Engineer: The target is a methylated-DNA--[protein]-cysteine S-methyltransferase from Leucobacter, or possibly one domain of it: MNAAPLSWAVVDVVGHPFHAIWTPEDGAIRAGGFATEGDPGATSLMTRLEALDPELASRGLAASATAEGAVPDALRAYAAGDITAIDVLPVAQPETPFRGDVWRALREVPGGAAVTYTELAALAGRPSAVRAAASGCANNLVALVVPCHRIVRTDGGLGGFLFGTEIKEALLRHEGVLL

The starting design is a 72-residue minibinder: MSVEEQVLRSLREAERFRGRPEVVLRVEDERGRVEYVTVRPRPDGTLLAALPRRRFDLIYNPRTGEVREVRR

A model of the two together, with the target as the first chain:
Amino acid sequence: MNAAPLSWAVVDVVGHPFHAIWTPEDGAIRAGGFATEGDPGATSLMTRLEALDPELASRGLAASATAEGAVPDALRAYAAGDITAIDVLPVAQPETPFRGDVWRALREVPGGAAVTYTELAALAGRPSAVRAAASGCANNLVALVVPCHRIVRTDGGLGGFLFGTEIKEALLRHEGVLL
Amino acid sequence: MSVEEQVLRSLREAERFRGRPEVVLRVEDERGRVEYVTVRPRPDGTLLAALPRRRFDLIYNPRTGEVREVRR
């Protein structure tokens, strides 16, 4: 008994292809990430999804991308300057208790703001758990929509971003916080 | 130009910071390494620029143009 294939789209965001994968039955984003020079097809996204949720990943991707609808329309609106357009998109990724709190706290950081990893830990309800908050950012399977790019270091570094510093800078500039 | 000078140049354009809880500036240090400086408004209307790779931060008063160094 197989559920329908996963829906997907590729939308140009800040000059880079952004890939989104969602379940068609509820519209929830299950994975999201950028193509990069080292992964021009963003193939690591399905690899990471398979590692975390092999039953879901076994549904495979629909034969064709979804051109219109809630997900691609919101992504295009974000790309065009409506920074809040993706805030309404539902997200579902496998949680552990604190990591889920981190991801929910991330979605509370609005576009045009940036917070530190220490501040994120406090927002997630455990102010002393800074390393665990950073680990939550690093393990975020739904980039952009769960906005881990909005978290920065206090030591003069920007902080890690799975898709590289260039895209993180571009997102922060697009959102008006990096000048 | 030094990190401090790059930051001060940006701080003098204070309207860029109006209504924002935090702004991030990209600068290059003397060795060409990229450094990101956070700037936050303070309750008294001054701007605090955190310089984590120096022994001090900068406080800039946009009403008077005054610059202060605050040791850590």

Where do they meet?

Analyst: Mostly on target loops, around V152 to L158 and G176 to L179, with E119 and E169 reaching in from helices. Every residue numbered above 100 belongs to the target, and the rest to the binder. On the binder's first strand, V24 pairs its backbone with V177 and L179. On the second, Y36 does likewise with G156. All structures and binding effects here are computed estimates, untested by experiment.

Engineer: The first candidate is L25->I/E35->D/R53->N. L25 rests against L179, E35 grazes G156, and R53 lies on G156 while hydrogen bonding to the D155 backbone. What happens?

Analyst: Predicted affinity decreases sharply, and no reliable bound structure emerges. Asparagine may be too short to replace R53, or isoleucine may fit L179 poorly, but the three swaps can't be separated.

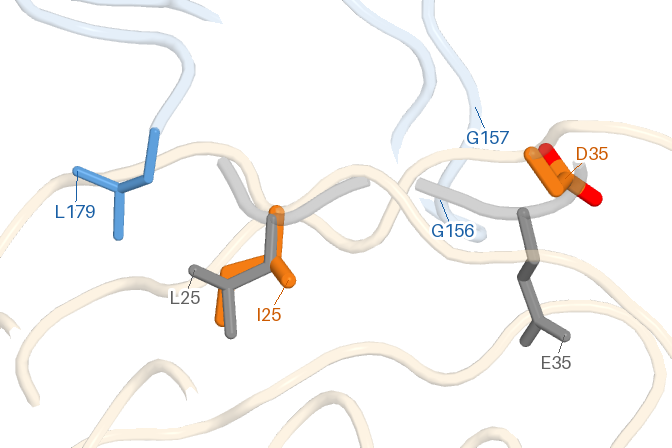
L25->I and E35->D near target G156, G157 and L179, with old side chains gray, new ones orange and target residues blue. Each close-up shows one of several predicted models, with close polar atoms joined by dashes; the text goes by what most predictions agree on, which may be fewer bonds.

Engineer: What about R40->L/P52->K/R53->N? R40 forms a salt bridge with E119, and P52 sits against T154 and D155, next to R53's contacts.

Analyst: Computed binding goes far down, again without a trustworthy placement. Leucine cannot pair with E119, and the loop facing D155 changes twice, so either region could be responsible.

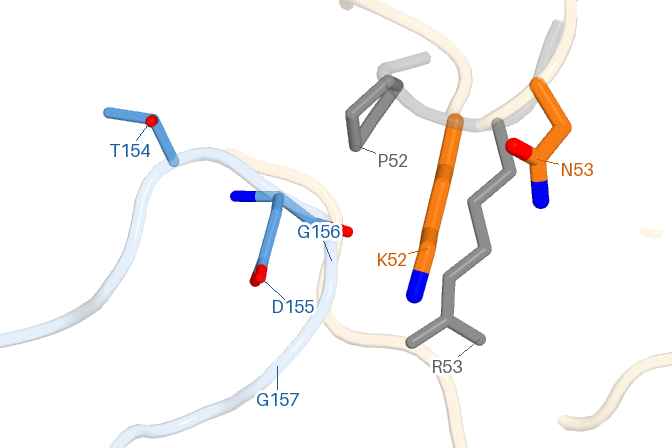
P52->K and R53->N overlaid on the earlier pose, beside target T154, D155, G156 and G157.

Engineer: And V34->P, on the second strand, where valine only brushes G156?

Analyst: Predicted affinity is about the same. Proline brushes G156 too. It often disrupts strands because it lacks a backbone NH, but this peripheral position seems to tolerate it. The swap is not kept.

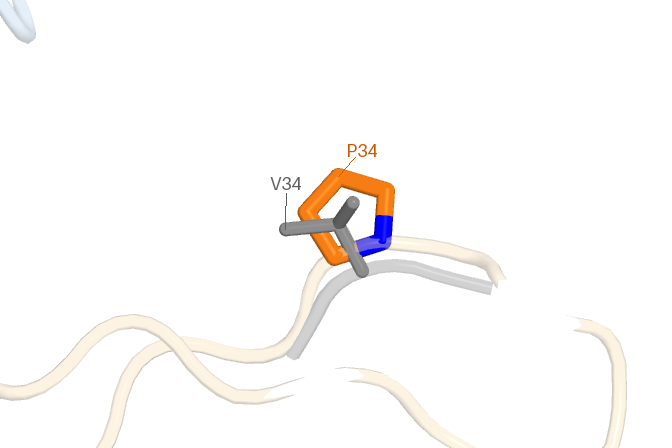
V34->P, with no target residue close enough to be drawn.

Engineer: Next is R20->Q/L25->A/R53->E. R20 hydrogen bonds to the G176 backbone, L25 meets L179, and R53 meets D155 and G156.

Analyst: That is expected to reduce affinity greatly, and the binding mode becomes uncertain. Alanine offers L179 less surface, and glutamate brings a negative charge toward D155. Both are plausible causes, though neither is tested alone.

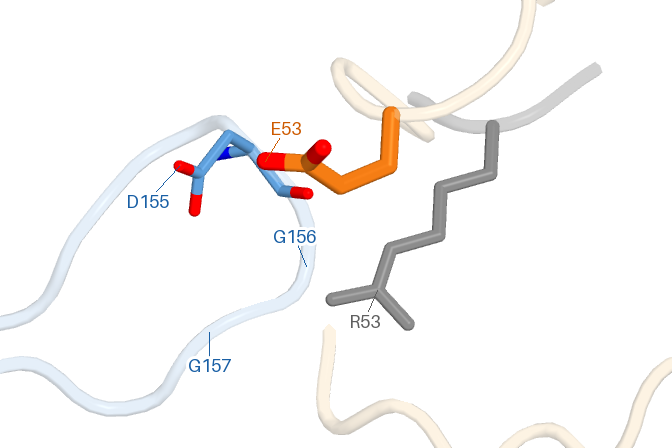
R53->E overlaid on the earlier pose, near target D155, G156 and G157.

Engineer: How does R20->K do by itself, given arginine's bond to G176?

Analyst: Computed binding is essentially unchanged. Lysine makes the same backbone hydrogen bond, so either long, positive donor appears to serve. The starting design remains the best design so far.

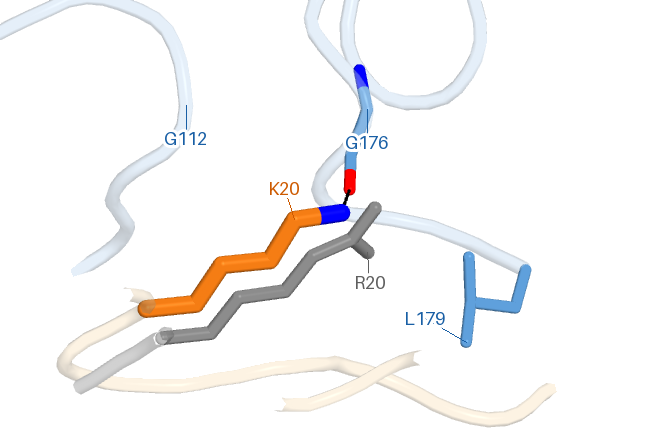
R20->K with target G112, G176 and L179.

Engineer: Then R40->M, also alone, at the salt bridge to E119?

Analyst: Predicted affinity decreases steeply, and the binder has no dependable position on the target. Methionine is long and flexible but uncharged, which suggests that this design relies on the charge pairing.

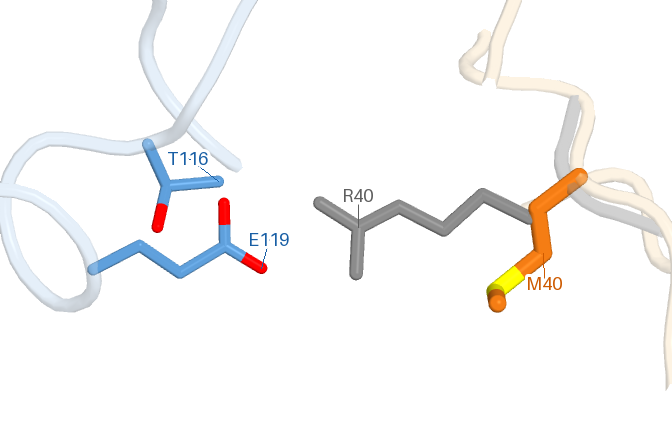
R40->M overlaid on the earlier pose, near target T116 and E119.

Engineer: Consider R26->K/E35->A/R53->V. R26 forms a salt bridge with E169, though it is also near the positive R173. E35 and R53 both border G156, and R53 bonds to D155.

Analyst: Computed binding goes down a long way, with no convincing complex. Lysine keeps the charge but has less reach, and valine's side chain cannot donate a hydrogen bond. Every candidate changing R53 so far has fared badly, but always with other swaps alongside.

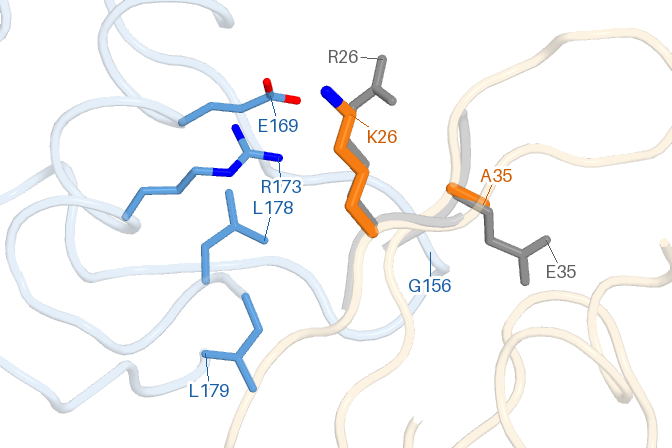
R26->K and E35->A overlaid on the earlier pose, with target G156, E169, R173, L178 and L179.

Engineer: What does Y36->L do? Besides its backbone pairing, the tyrosine packs against G156, G157, L158, E169 and L178, and hydrogen bonds to E169.

Analyst: It is expected to reduce affinity severely, leaving no reliable docked structure. Glycines expose the target's backbone, which suits a flat ring, and the hydroxyl can reach E169. Leucine has neither feature, so being hydrophobic is apparently not enough.

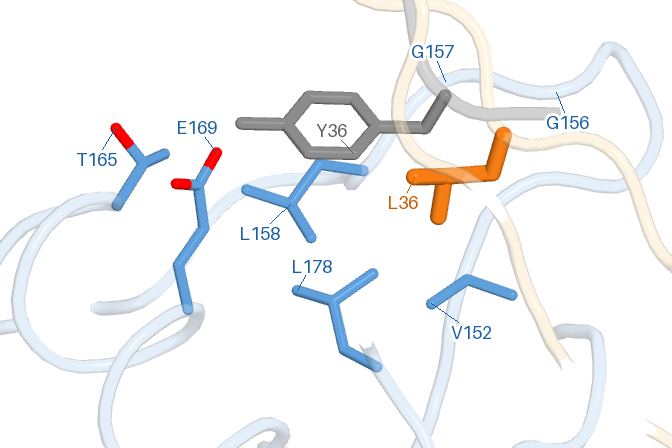
Y36->L among target V152, G156, G157, L158, T165, E169 and L178.

Engineer: Now R20->K/P52->A/F56->K. R20 bonds to G176, P52 touches T154 and D155, and F56, on the fourth strand, has no lasting target contact.

Analyst: Predicted affinity increases, and this becomes the best design so far. K20 keeps the G176 bond and also meets L179, A52 rests on D155, and K56 stays out of contact. R53 gains a hydrogen bond to the G156 backbone, perhaps because replacing proline lets the loop settle differently. R20->K was neutral alone, so the gain probably involves the other swaps. The R40 salt bridge drops out of this model, so that contact alone may not explain arginine's value.

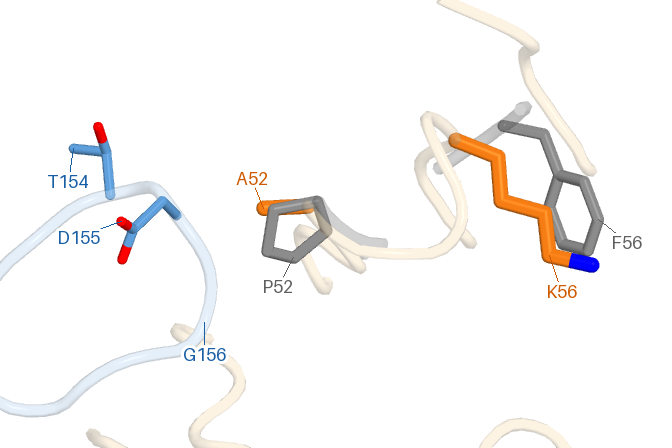
P52->A and F56->K, with target T154, D155 and G156.

Engineer: Building on that, what about E22->L? The glutamate sits in a loop close to the target's E119.

Analyst: Computed binding goes up substantially. L22 packs against V152, and the bridge between R40 and E119 returns. The swap likely helps twice, removing repulsion between two acids and giving a hydrophobic target residue a matching partner. It is carried forward.

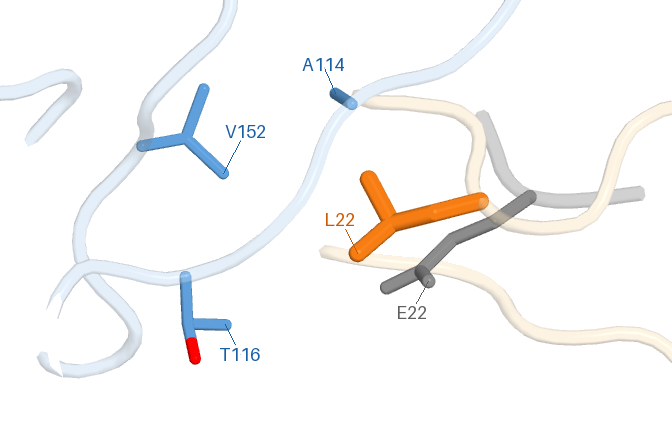
E22->L near target A114, T116 and V152.

Engineer: The next candidate is L22->R/Y36->R/R40->K. These residues contact V152, the patch around G156 and E169, and E119, respectively.

Analyst: Predicted affinity decreases drastically, and no placement is credible. Positive charges might seem suited to this acidic neighborhood, but they come at the price of the leucine and the aromatic ring. Lysine's own effect at 40 is unresolved.

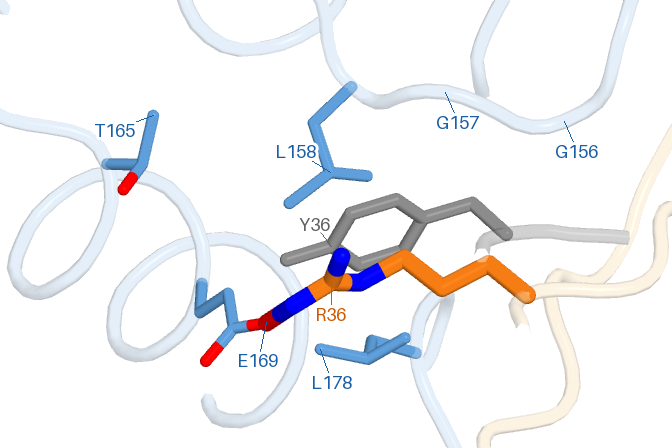
Y36->R with target G156, G157, L158, T165, E169 and L178.

Engineer: And Y36->T, a different hydroxyl residue where tyrosine covers the glycines and bonds to E169?

Analyst: That is expected to reduce affinity by a wide margin. Threonine only skims G156, G157, L158 and E169, and both hydrogen bonds are gone, despite a new contact between A50 and D155. Taken with the leucine result, this suggests the site needs tyrosine's flat surface and reach.

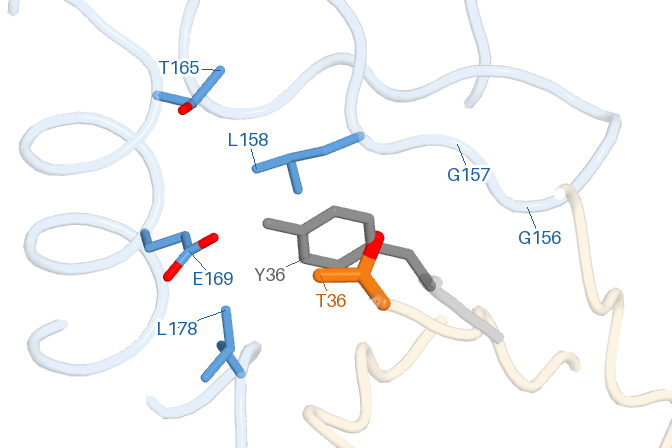
Y36->T beside target G156, G157, L158, T165, E169 and L178.

Engineer: How about F17->Q/P21->K/A52->L? In the best design so far, F17 leans on L179, P21 grazes A113, and A52 sits on D155.

Analyst: Computed binding goes down heavily, without a well-defined complex. Glutamine may leave L179 less covered, losing proline may loosen the loop, and leucine may crowd D155. Any of these could contribute.

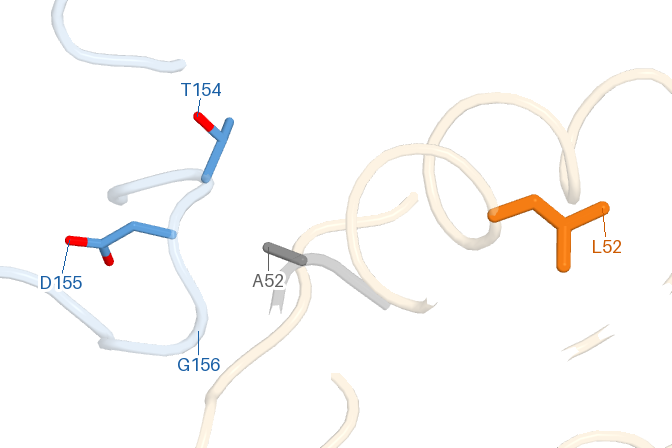
A52->L overlaid on the earlier pose, near target T154, D155 and G156.

Engineer: Then R16->M/R40->Q/R53->K? R16 lies against L179, R40 pairs with E119, and R53 both packs against and bonds to G156.

Analyst: Predicted affinity decreases markedly. M16 still meets L179, and L22 adds a contact with A114. But Q40 makes only a hydrogen bond to E119, and K53 touches G156 without bonding to it. The weakened polar contacts are the likeliest cause, though their shares are unknown.

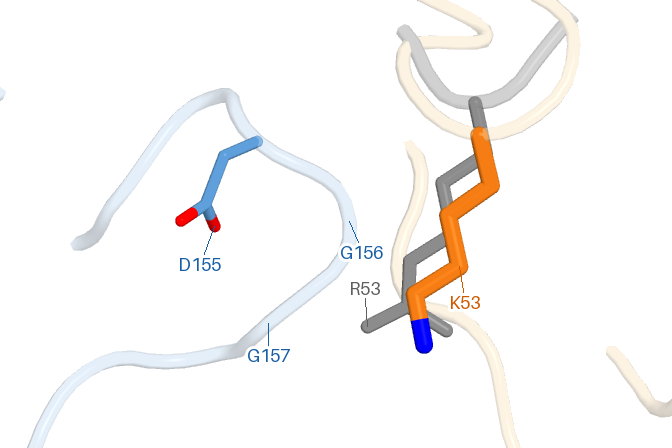
R53->K with target D155, G156 and G157.

Engineer: What of E13->Q/R16->N/V23->T? E13 has no consistent target contact, while R16 and V23 both pack against L179.

Analyst: This is expected to enhance affinity, and all three swaps are kept. Q13 remains out of contact, N16 just grazes L179, and T23, shaped much like valine, still packs against it. The contacts don't explain the gain.

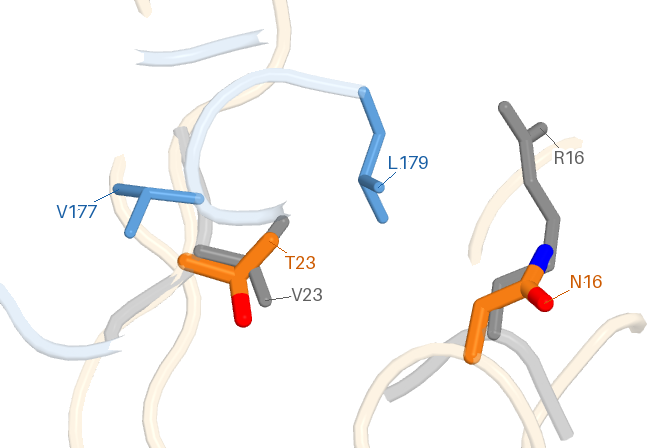
V23->T and R16->N near target V177 and L179.

Engineer: And K20->F/T23->W/E35->Q? K20 bonds to the G176 backbone, T23 rests on L179, and E35 skims G156.

Analyst: Computed binding goes down strongly. F20 loses the hydrogen bond and only brushes G112. W23 grazes G176 and V177 instead of packing against L179, while Q35 sits much as glutamate did. The bulky rings probably fit this edge poorly, although neither is isolated.

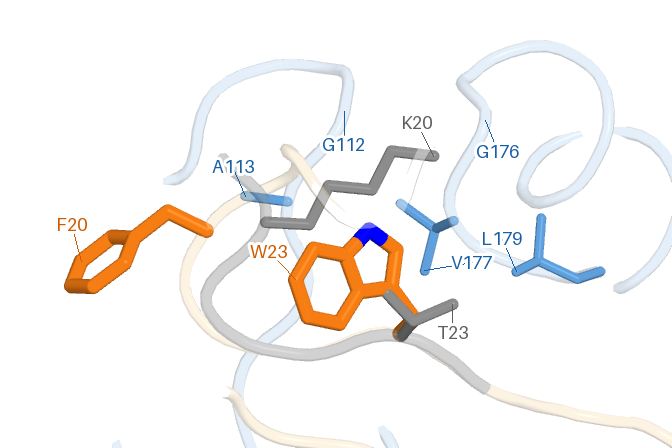
K20->F and T23->W with target G112, A113, G176, V177 and L179.

Engineer: Which design comes out best overall?

Analyst: The one carrying E13->Q/R16->N/R20->K/E22->L/V23->T/P52->A/F56->K. Its modeled interface is confident, and its predicted affinity is far above that of the start. Its sequence is: MSVEEQVLRSLRQAENFRGKPLTVLRVEDERGRVEYVTVRPRPDGTLLAALARRRKDLIYNPRTGEVREVRR

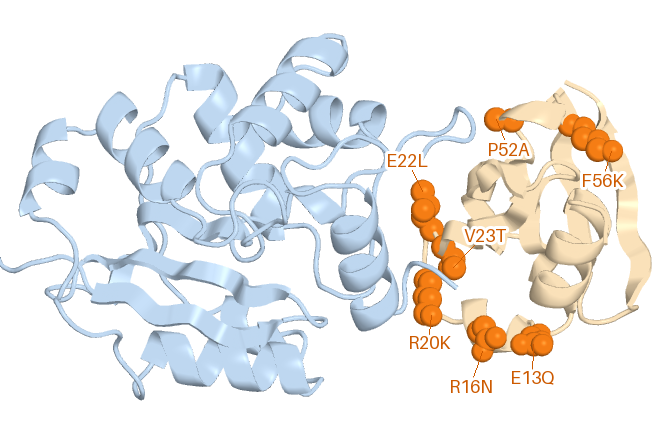
The whole final complex, with the target pale blue, the binder pale orange and the side chains that differ from the start as orange spheres.

Engineer: So what does this target want from a binder?

Analyst: The predictions favor two strands that pair with its exposed backbone, through V24 at V177 and L179 and through Y36 at G156. The clearest side-chain preferences, each shown by single swaps, are tyrosine at 36 to cover the glycines and reach E169, leucine at 22 against V152, and arginine at 40 facing E119.

With less direct evidence, they favor keeping R26 opposite E169, R53 against G156, and a small residue at 52. F17, L25 and a compact side chain at 23 gather around L179, while lysine or arginine at 20 bonds to G176. The predictions argue against an acid at 22, a neutral residue at 40 and a nonaromatic one at 36, and more tentatively against large rings at 20 and 23.